Researcher: The target is a helix-turn-helix domain-containing protein from Actinomycetes: MTTNPSDTDDEFLNSTQCEQLTGTPESTWRYWASIGKGPASFKLGRRRVWRKSAILAWIAEQEQAAS

The starting antibody Fv is: VH: QVQLVQSGAEVKKPGSSVKVSCKASGGSINIDLLGWVRQAPGQGLEWVGSVVPNRDKTNYARKFQGRVTITADKSSNIAYMELTSLRFEDTAVYYCARIEPPGFGFGRPPSPDDMEVWGQGTTVTVSS VL: QSALTQPPSASGSPGQSVTISCTGTYNDLRENNPVSWYQQHAGKVPKLMIFEDSKRPSGVPDRFSGSKSGNTASLTVSGLQAEDEADYYCSSWDFDLVILVFGGGTKLTVL

A model of the two together, with the target as the first chain:
């Protein structure tokens, strides 16, 4: 198994941080969550968060579908 | 150039039901959200509800809860809105619309053809 | 449930500027909720003119501009032309109820 140790770190981002990471407006992240679209999100306490790894995997799927 | 083409005008009696269709051509309805908006004569725009075709998720405005059913058939590229127990107040033009949030996607801005698209409207008249 | 308030009418002469307001009921728009604006000519389908408060879709002339300050969004039509005579609706997404909320509409008359 050749897992890189740096690949085990993950972050939980709020909608503003999702915008900072991707350039997609934070309101779009909230819209996607409201309709069940976009990268997977969940409630951590009262706040909605996205895993950075889920965002990046979702982006990779979009890139592949655009072939 | 995606187009949404709706079924023709309907005249219905109070207490009956109507089912309006919305067919996508030149593209798929299988994206974020397909919404239904109505407009009574001389009145403003009013949201009825929506379906997210990929997830079979529906949401209805409170006013229509229990009377509306919105569906999408991805294989035929047709969405439907059924409204039951019709009242005189349900007389309106009913629009379907493919809603996409601005800034959706990565890279280039969407072209006008890729943005929000509205059907031509279906007039439903409820009279005795 | 949210509500958006617009003046019922607005008017201007050709070449002038006119501004239509859209105000939320409970600071709805201050909480960074994006506003869209729709134009509807009599007997026609609504057309998206502004999204995300101030952005224009391709094909919409730059004489249509939007802004938002506090709980009030504004649509400004500059260089007013006869073809701008229409009804204008603001809208905003209710993220909790998963519905699109429309303002009551403003009839713009070109004198």
């Amino acid at each position: 198994m050749t897992t890189n140790p740096s690949d085990t770190d993950d972050e939980f981002l709020n909608s503003t941080q999702c915008e900072q990471l991707t350039g997609t407006p934070e309101s779009t992240w909230r819209y996607w969550a409201s309709i069940g679209k976009g990268p997977a999100s969940f409630k951590l306490g009262r706040r909605r968060v996205w895993r950075k790894s889920a965002i990046l995997a979702w982006i990779a799927e979009q890139e592949q579908a655009a072939s | 150039q995606v187009q949404l083409v709706q079924s023709g005008a309907e005249v219905k009696k109070p207490g009956s039901s109507v089912k309006v269709s919305c067919k996508a051509s030149g593209g798929s309805i299988n994206i974020d959200l397909l919404g239904w908006v109505r407009q009574a004569p001389g009145q403003g725009l009013e949201w009825v509800g929506s379906v997210v075709p990929n997830r079979d998720k529906t949401n209805y405005a409170r006013k229509f809860q229990g009377r509306v059913t919105i569906t999408a058939d991805k294989s035929s590229n047709i969405a439907y809105m059924e409204l039951t127990s019709l009242r005189f107040e349900d007389t309106a033009v009913y629009y379907c619309a493919r809603i996409e949030p601005p800034g959706f996607g990565f890279g280039r801005p969407p072209s006008p053809d890729d943005m929000e698209v509205w059907g031509q409207g279906t007039t439903v008249t409820v009279s005795s | 449930q949210s509500a958006l308030t617009q003046p019922p009418s607005a008017s201007g002469s050709p070449g002038q500027s006119v501004t239509i307001s859209c105000t939320g009921t409970y600071n709805d728009l201050r909480e960074n909720n994006p506003v869209s604006w729709y134009q509807q000519h009599a007997g026609k389908v609504p057309k998206l003119m502004i999204f995300e408060d101030s952005k224009r879709p391709s094909g919409v002339p730059d004489r249509f501009s939007g802004s938002k300050s506090g709980n009030t969004a504004s649509l400004t039509v500059s260089g007013l032309q006869a073809e701008d005579e229409a009804d204008y609706y603001c809208s905003s997404w209710d993220f909790d109820l998963v519905i699109l909320v429309f303002g009551g509409g403003t009839k713009l008359t070109v004198l």

How does it sit?

Modeller: Every structure and outcome here comes from a prediction model, not from a binding measurement. Numbering is sequential along each chain. Antibody residues are marked HC (heavy chain) or LC (light chain); unmarked residues are the target's.

HC CDR-H1 and CDR-H2 gather around Ile35 and the Gly36–Lys37 loop. CDR-H3 reaches Thr28, Tyr31, Trp32, Trp58 and Ile59, while LC covers the helical face from Glu26 to Ile35.

Researcher: The first round pairs HC G103P with LC F95Y. The glycine grazes Thr24 and Pro25; the phenylalanine lies against Arg30, Tyr31 and Ser34.

Modeller: Predicted affinity rises, and both replacements are kept. LC Tyr95 retains Arg30 and Tyr31. HC Pro103 makes no lasting contact but may stiffen its loop, and HC Ile99 gains a backbone hydrogen bond to Tyr31. Neither replacement can be credited alone.

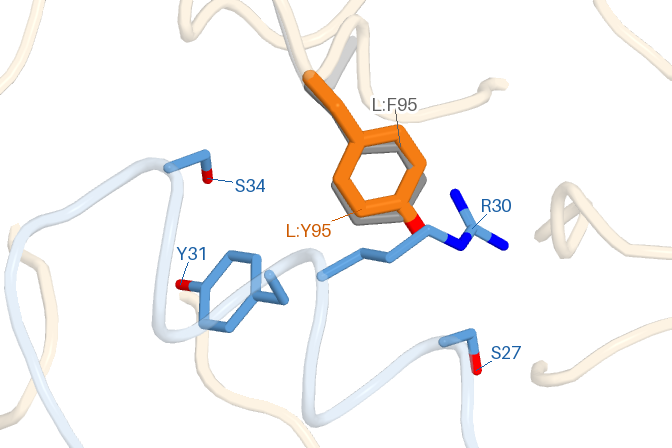
LC F95Y beside Arg30, Tyr31 and Ser34, with the old side chain gray, the new orange and the target blue. Throughout, dashed lines are the polar contacts of just the one model drawn; some don't hold up in repeat predictions, and the text doesn't count them.

Researcher: What about HC F104L, LC N32D and LC Y95W? The old residues touch Thr24 and Pro25, Arg30, and Arg30 and Tyr31, respectively.

Modeller: Predicted binding is greatly reduced, with no dependable placement on the target. Tryptophan may be too bulky, or leucine a poor substitute for a ring.

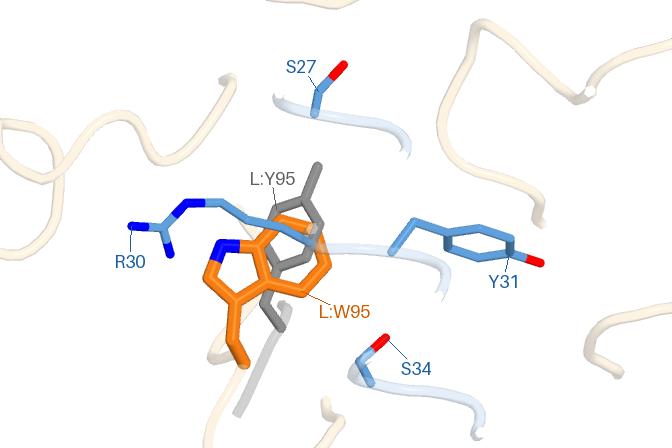
LC Y95W beside Arg30 and Tyr31.

Researcher: Next are HC P101E and HC F106P. The proline rests on Tyr31, the phenylalanine on Thr22, Thr24, Trp32, Trp58 and Ile59.

Modeller: The pair is predicted to strengthen binding and is carried forward. HC Glu101 hydrogen-bonds to Trp32 and forms a salt bridge with Lys37. HC Pro106 only skims Thr22 to Thr24, but HC Phe104 now occupies much of the vacated hydrophobic patch. The loop seems to gain charge pairing while keeping that patch covered.

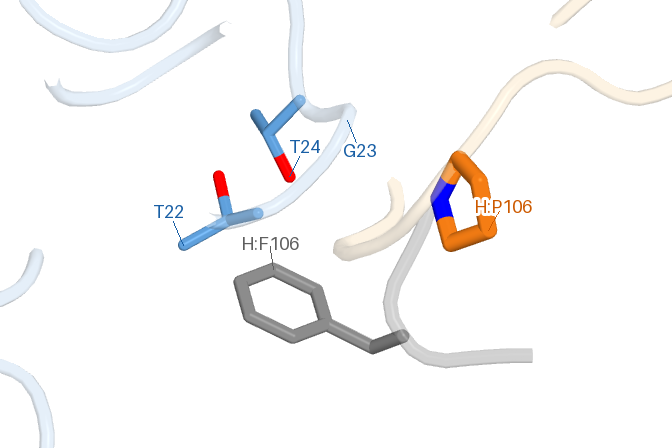
HC F106P near Thr22, Gly23 and Thr24, with the old binder laid onto the new pose.

Researcher: And HC F104Y with LC Y95I? The first ring contacts Thr22, Trp29, Trp32, Trp58 and Ile59, the second Arg30 and Tyr31.

Modeller: Predicted affinity falls steeply, and the complex becomes uncertain. Burying a hydroxyl among hydrophobic residues could be costly, and isoleucine lacks a flat face to lay against the helix.

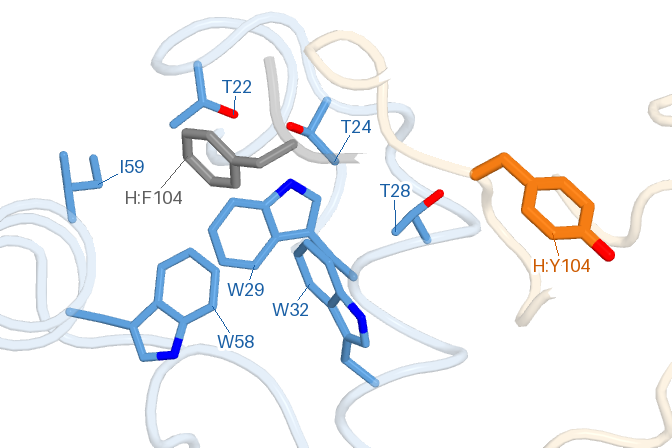
HC F104Y among Trp32, Trp58 and Ile59, laid onto the earlier pose.

Researcher: Consider HC G105K and LC N32Q. The glycine's backbone hydrogen-bonds to Thr24; the asparagine bonds to Glu26 and, by its backbone, to Arg30.

Modeller: This design is less likely to bind, by the model. HC Lys105 makes no stable contact, LC Gln32 keeps only the Arg30 bond, and HC Glu101 loses Trp32. The loop may need glycine's backbone freedom.

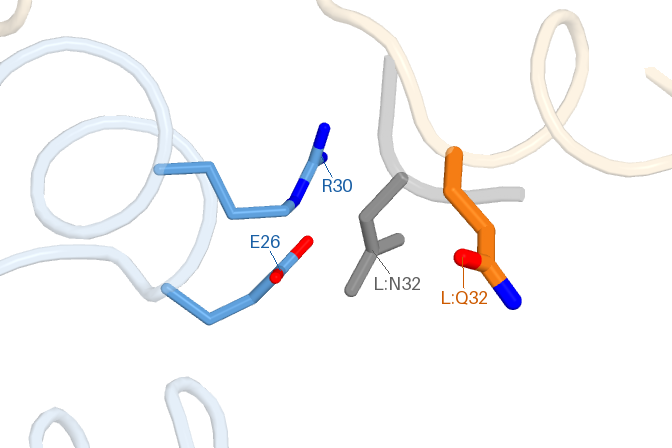
LC N32Q beside Glu26 and Arg30.

Researcher: How do HC I31R and LC N33L fare? The isoleucine's backbone hydrogen-bonds to Lys37, and the asparagine bonds to Arg30.

Modeller: They are expected to reduce affinity sharply, leaving no reliable pose. Leucine's side chain cannot hydrogen-bond, and arginine brings positive charge near Lys37; either could matter.

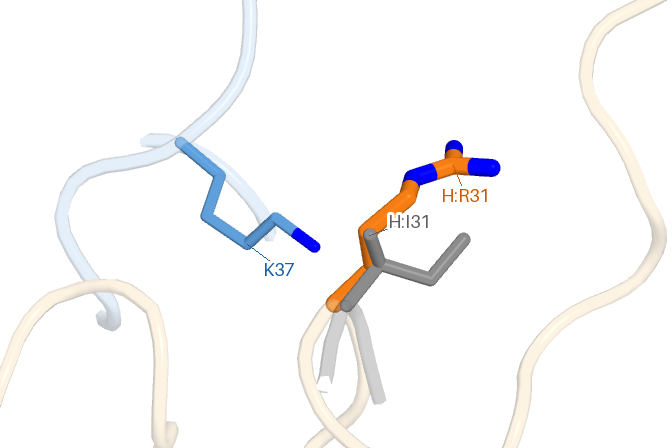
HC I31R near Lys37, laid onto the earlier pose.

Researcher: Take HC R55Y with LC N33Y. The old side chains hydrogen-bond to the Gly36 backbone and to Arg30, respectively.

Modeller: Predicted binding is reduced. HC Tyr55 leans on Gly36 and Lys37, LC Tyr33 hardly reaches Arg30, and HC Val52 loses Ile35. The new packing apparently fails to repay the lost bonds.

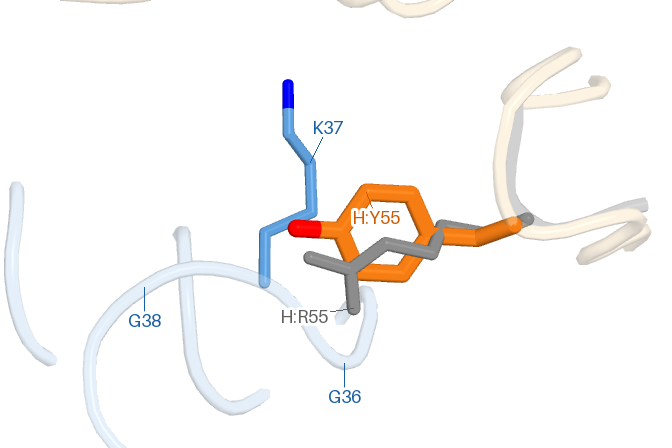
HC R55Y beside Gly36 and Lys37.

Researcher: What of HC P103K and LC W93F? The proline brushes Thr24; the tryptophan sits against Tyr31 and hydrogen-bonds to Ser34.

Modeller: The variant is far less likely to bind, by the model, and its position is unresolved. Phenylalanine lacks the indole's hydrogen-bond donor, and losing proline may loosen CDR-H3.

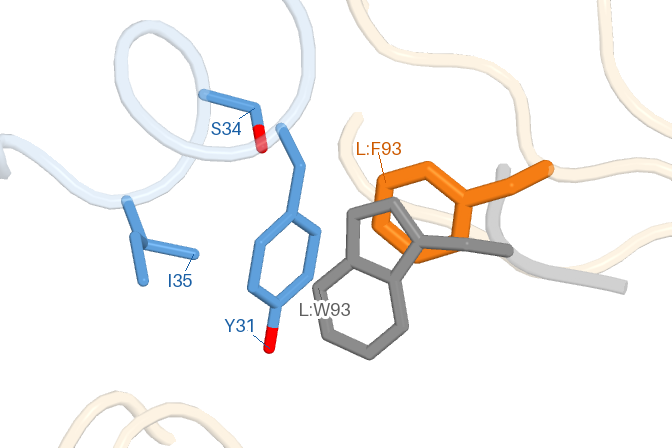
LC W93F beside Tyr31, Ser34 and Ile35.

Researcher: Now HC L33E and LC N33E. The leucine lightly touches Tyr31 and Ile35, while the asparagine bonds to Arg30.

Modeller: Predicted affinity falls a long way, without a trustworthy pose. Glutamate could in principle pair with Arg30, but may be too long here. The other glutamate puts a charge in hydrophobic surroundings.

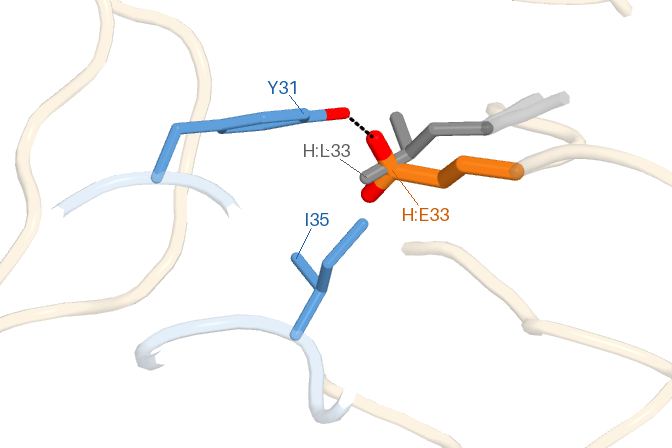
HC L33E near Tyr31 and Ile35.

Researcher: And HC E101Y with LC Y95H? The glutamate holds Trp32 and Lys37; the tyrosine covers Arg30 and Tyr31.

Modeller: These are predicted to weaken binding severely, and no clear arrangement emerges. Tyrosine cannot make the salt bridge, and histidine's smaller, more polar ring may pack less well.

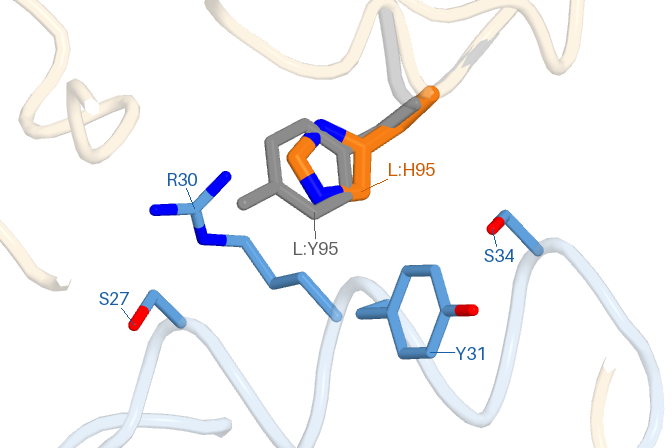
LC Y95H beside Arg30 and Tyr31.

Researcher: Another round combines HC P102T, HC G105N and LC Y95F. The proline meets Thr28 and Tyr31, the glycine Thr24, and the tyrosine Arg30 and Tyr31.

Modeller: Predicted binding is heavily reduced, with the docking in doubt. The starting design accommodates LC Phe95, so I suspect the CDR-H3 replacements, which both alter backbone preferences.

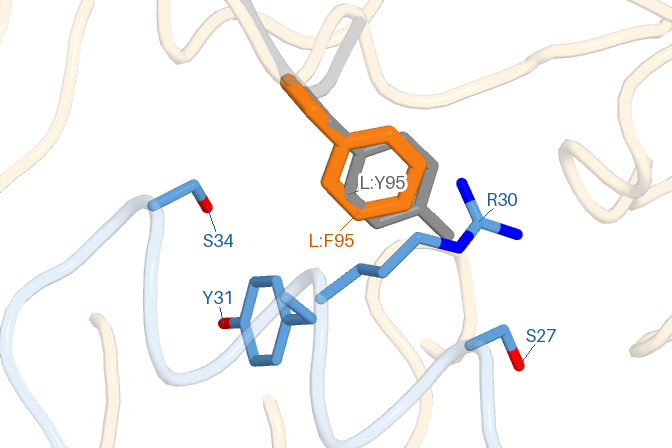
LC Y95F beside Arg30 and Tyr31.

Researcher: What about HC R55K, HC K57R and HC G105R? The old residues bond to Gly36, rest on Ile35 and bond to Thr24, respectively.

Modeller: Predicted affinity falls. HC Arg57 adds a hydrogen bond to the Ser34 backbone, but HC Lys55 only grazes Ile35 and Gly36, and HC Arg105 loses Thr24. As with lysine at HC 105, HC Phe104 slips off Thr22, suggesting a disturbed loop.

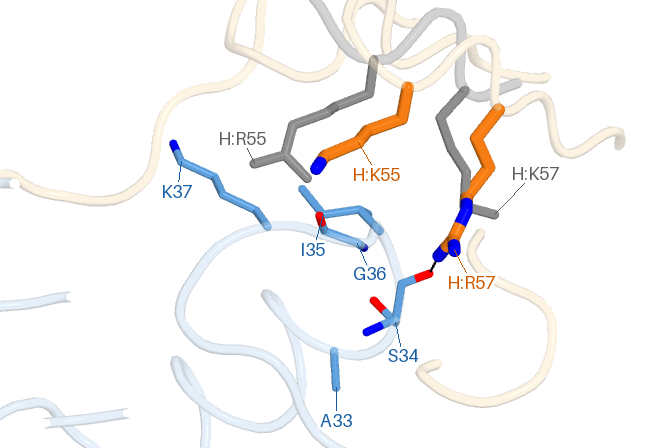
HC K57R and HC R55K near Ser34, Ile35 and Gly36.

Researcher: Then HC R55K with LC P34A and LC V98I? The arginine bonds to Gly36, the proline touches Ser27 and the valine Ser34.

Modeller: A large drop in affinity is expected, and no convincing pose remains. HC Lys55 still docks in the previous round, so the LC fit may be sensitive to side-chain size.

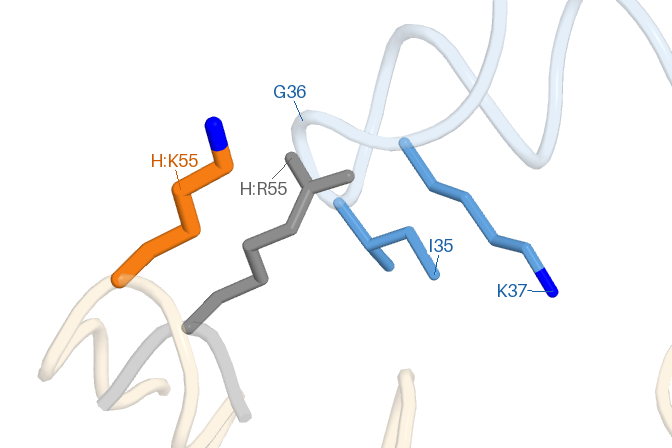
HC R55K near Ile35, Gly36 and Lys37.

Researcher: Next come HC V52I, HC P102K and LC Y95D. The valine contacts Ile35, the proline Thr28 and Tyr31, and the tyrosine Arg30 and Tyr31.

Modeller: Binding is much less likely, by the model, which cannot settle on a complex. Both packing partners of Tyr31 changed here become charged, which probably suits its ring poorly.

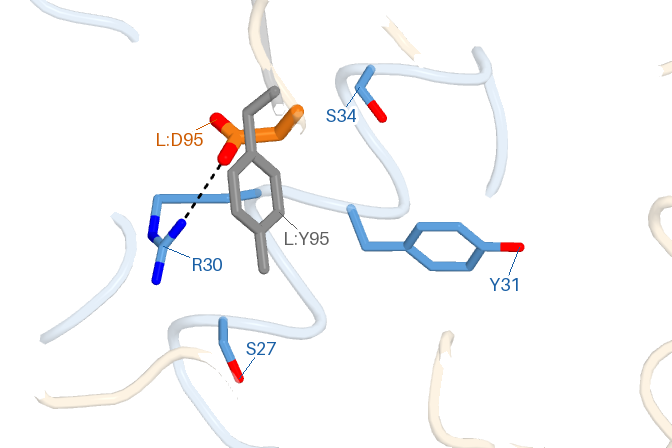
LC Y95D beside Arg30 and Tyr31.

Researcher: How about HC L33V, HC E101R and LC Y95F? The leucine skims Tyr31 and Ile35, the glutamate holds Trp32 and Lys37, and the tyrosine covers Arg30 and Tyr31.

Modeller: Predicted affinity falls drastically, with no secure placement. The charge reversal is my main suspect, since arginine would repel Lys37.

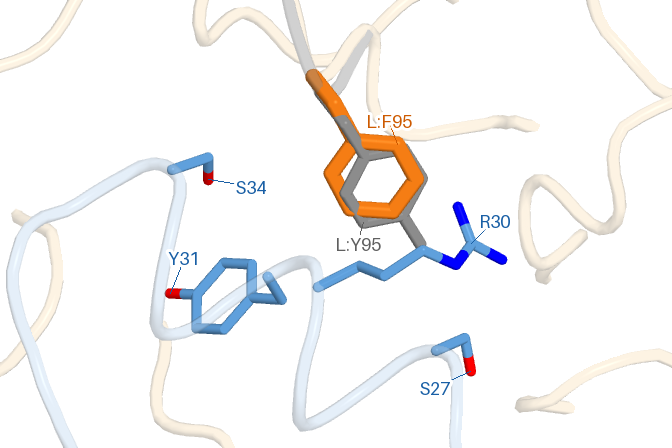
LC Y95F near Ser27, Arg30 and Tyr31.

Researcher: And HC G105S with LC Y95R? The glycine bonds to Thr24, and the tyrosine lies on Arg30 and Tyr31.

Modeller: The pair is predicted to weaken binding greatly, and the pose is unreliable. The new arginine would face Arg30's like charge, and even serine may restrict the loop.

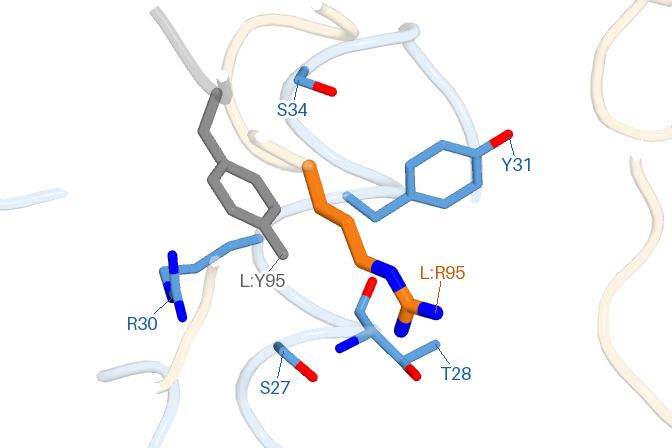
LC Y95R near Arg30 and Tyr31, laid onto the earlier pose.

Researcher: Take HC I31N, HC R55K and HC G107T. The isoleucine's backbone bonds to Lys37, the arginine bonds to Gly36, and the glycine brushes Gly23.

Modeller: Together they are expected to enhance affinity, making this the best design so far. HC Asn31 keeps the backbone bond, HC Lys55 skims Ile35 to Lys37, and HC Thr107 grazes Pro25. These contacts do not explain the gain. HC R55K also appears in two losing rounds, so its companions evidently matter.

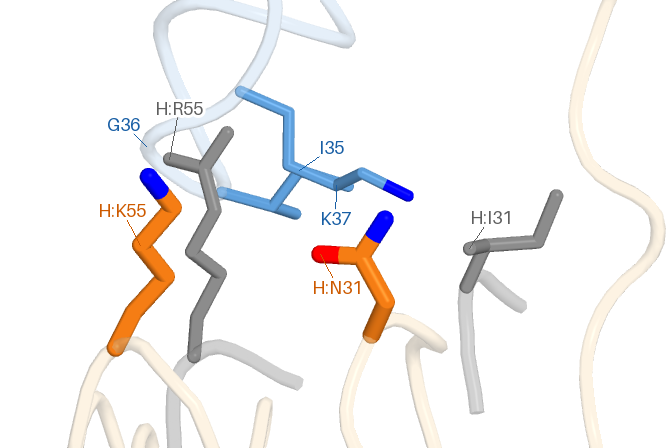
HC R55K and HC I31N near Ile35, Gly36 and Lys37.

Researcher: What about HC I99W and HC P103D? The isoleucine just reaches Tyr31, and the proline lightly touches Thr24, Thr28 and Trp32.

Modeller: Predicted binding is sharply reduced, with no credible pose. Tryptophan may crowd the loop's base, while aspartate gives up proline's rigidity.

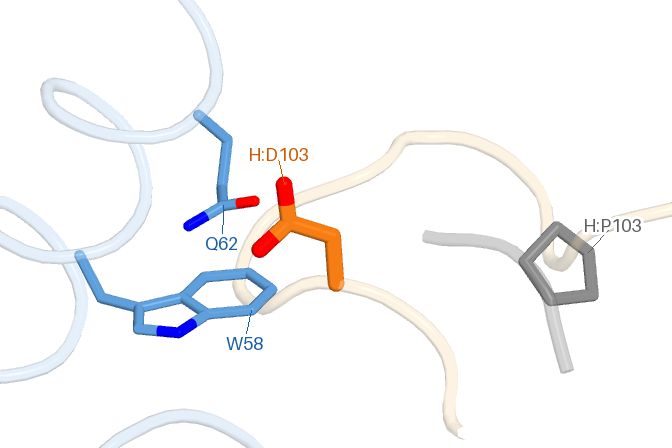
HC P103D near Trp58 and Gln62, laid onto the earlier pose.

Researcher: Which design comes out best overall?

Modeller: The one carrying HC I31N, R55K, P101E, G103P, F106P and G107T, with LC F95Y: VH: QVQLVQSGAEVKKPGSSVKVSCKASGGSINNDLLGWVRQAPGQGLEWVGSVVPNKDKTNYARKFQGRVTITADKSSNIAYMELTSLRFEDTAVYYCARIEEPPFGPTRPPSPDDMEVWGQGTTVTVSS VL: QSALTQPPSASGSPGQSVTISCTGTYNDLRENNPVSWYQQHAGKVPKLMIFEDSKRPSGVPDRFSGSKSGNTASLTVSGLQAEDEADYYCSSWDYDLVILVFGGGTKLTVL

Its predicted binding is greatly improved over the start, though the modelled interface is only moderately certain.

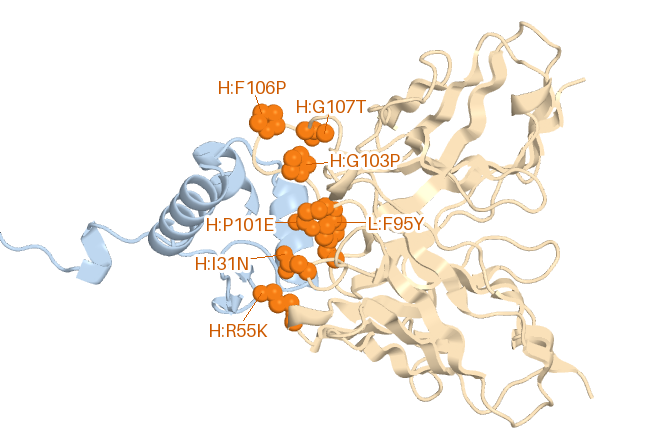
The final complex, target pale blue and binder pale orange, with side chains that differ from the start as orange spheres.

Researcher: So what does this target want from a binder?

Modeller: Replacements come in groups, so individual preferences are inferences. The predictions favor an acid at HC 101 for Trp32 and Lys37, and phenylalanine at HC 104 against Thr22, Trp58 and Ile59. Around them, they favor HC Pro102 on Thr28 and Tyr31, HC Pro103, and HC Gly105 with its backbone bond to Thr24.

The helical face suits LC Trp93 and LC Tyr95 on Tyr31, the small polar LC Asn33 at Arg30, and compact LC Pro34 and LC Val98 at Ser27 and Ser34. HC Leu33 and HC Lys57 cover Ile35, and the HC Asn31 backbone holds Lys37.

The predictions argue against positive charge facing Arg30 or Lys37, polar groups on the hydrophobic patches, losing the aromatic ring at LC 95, and any side chain at HC 105.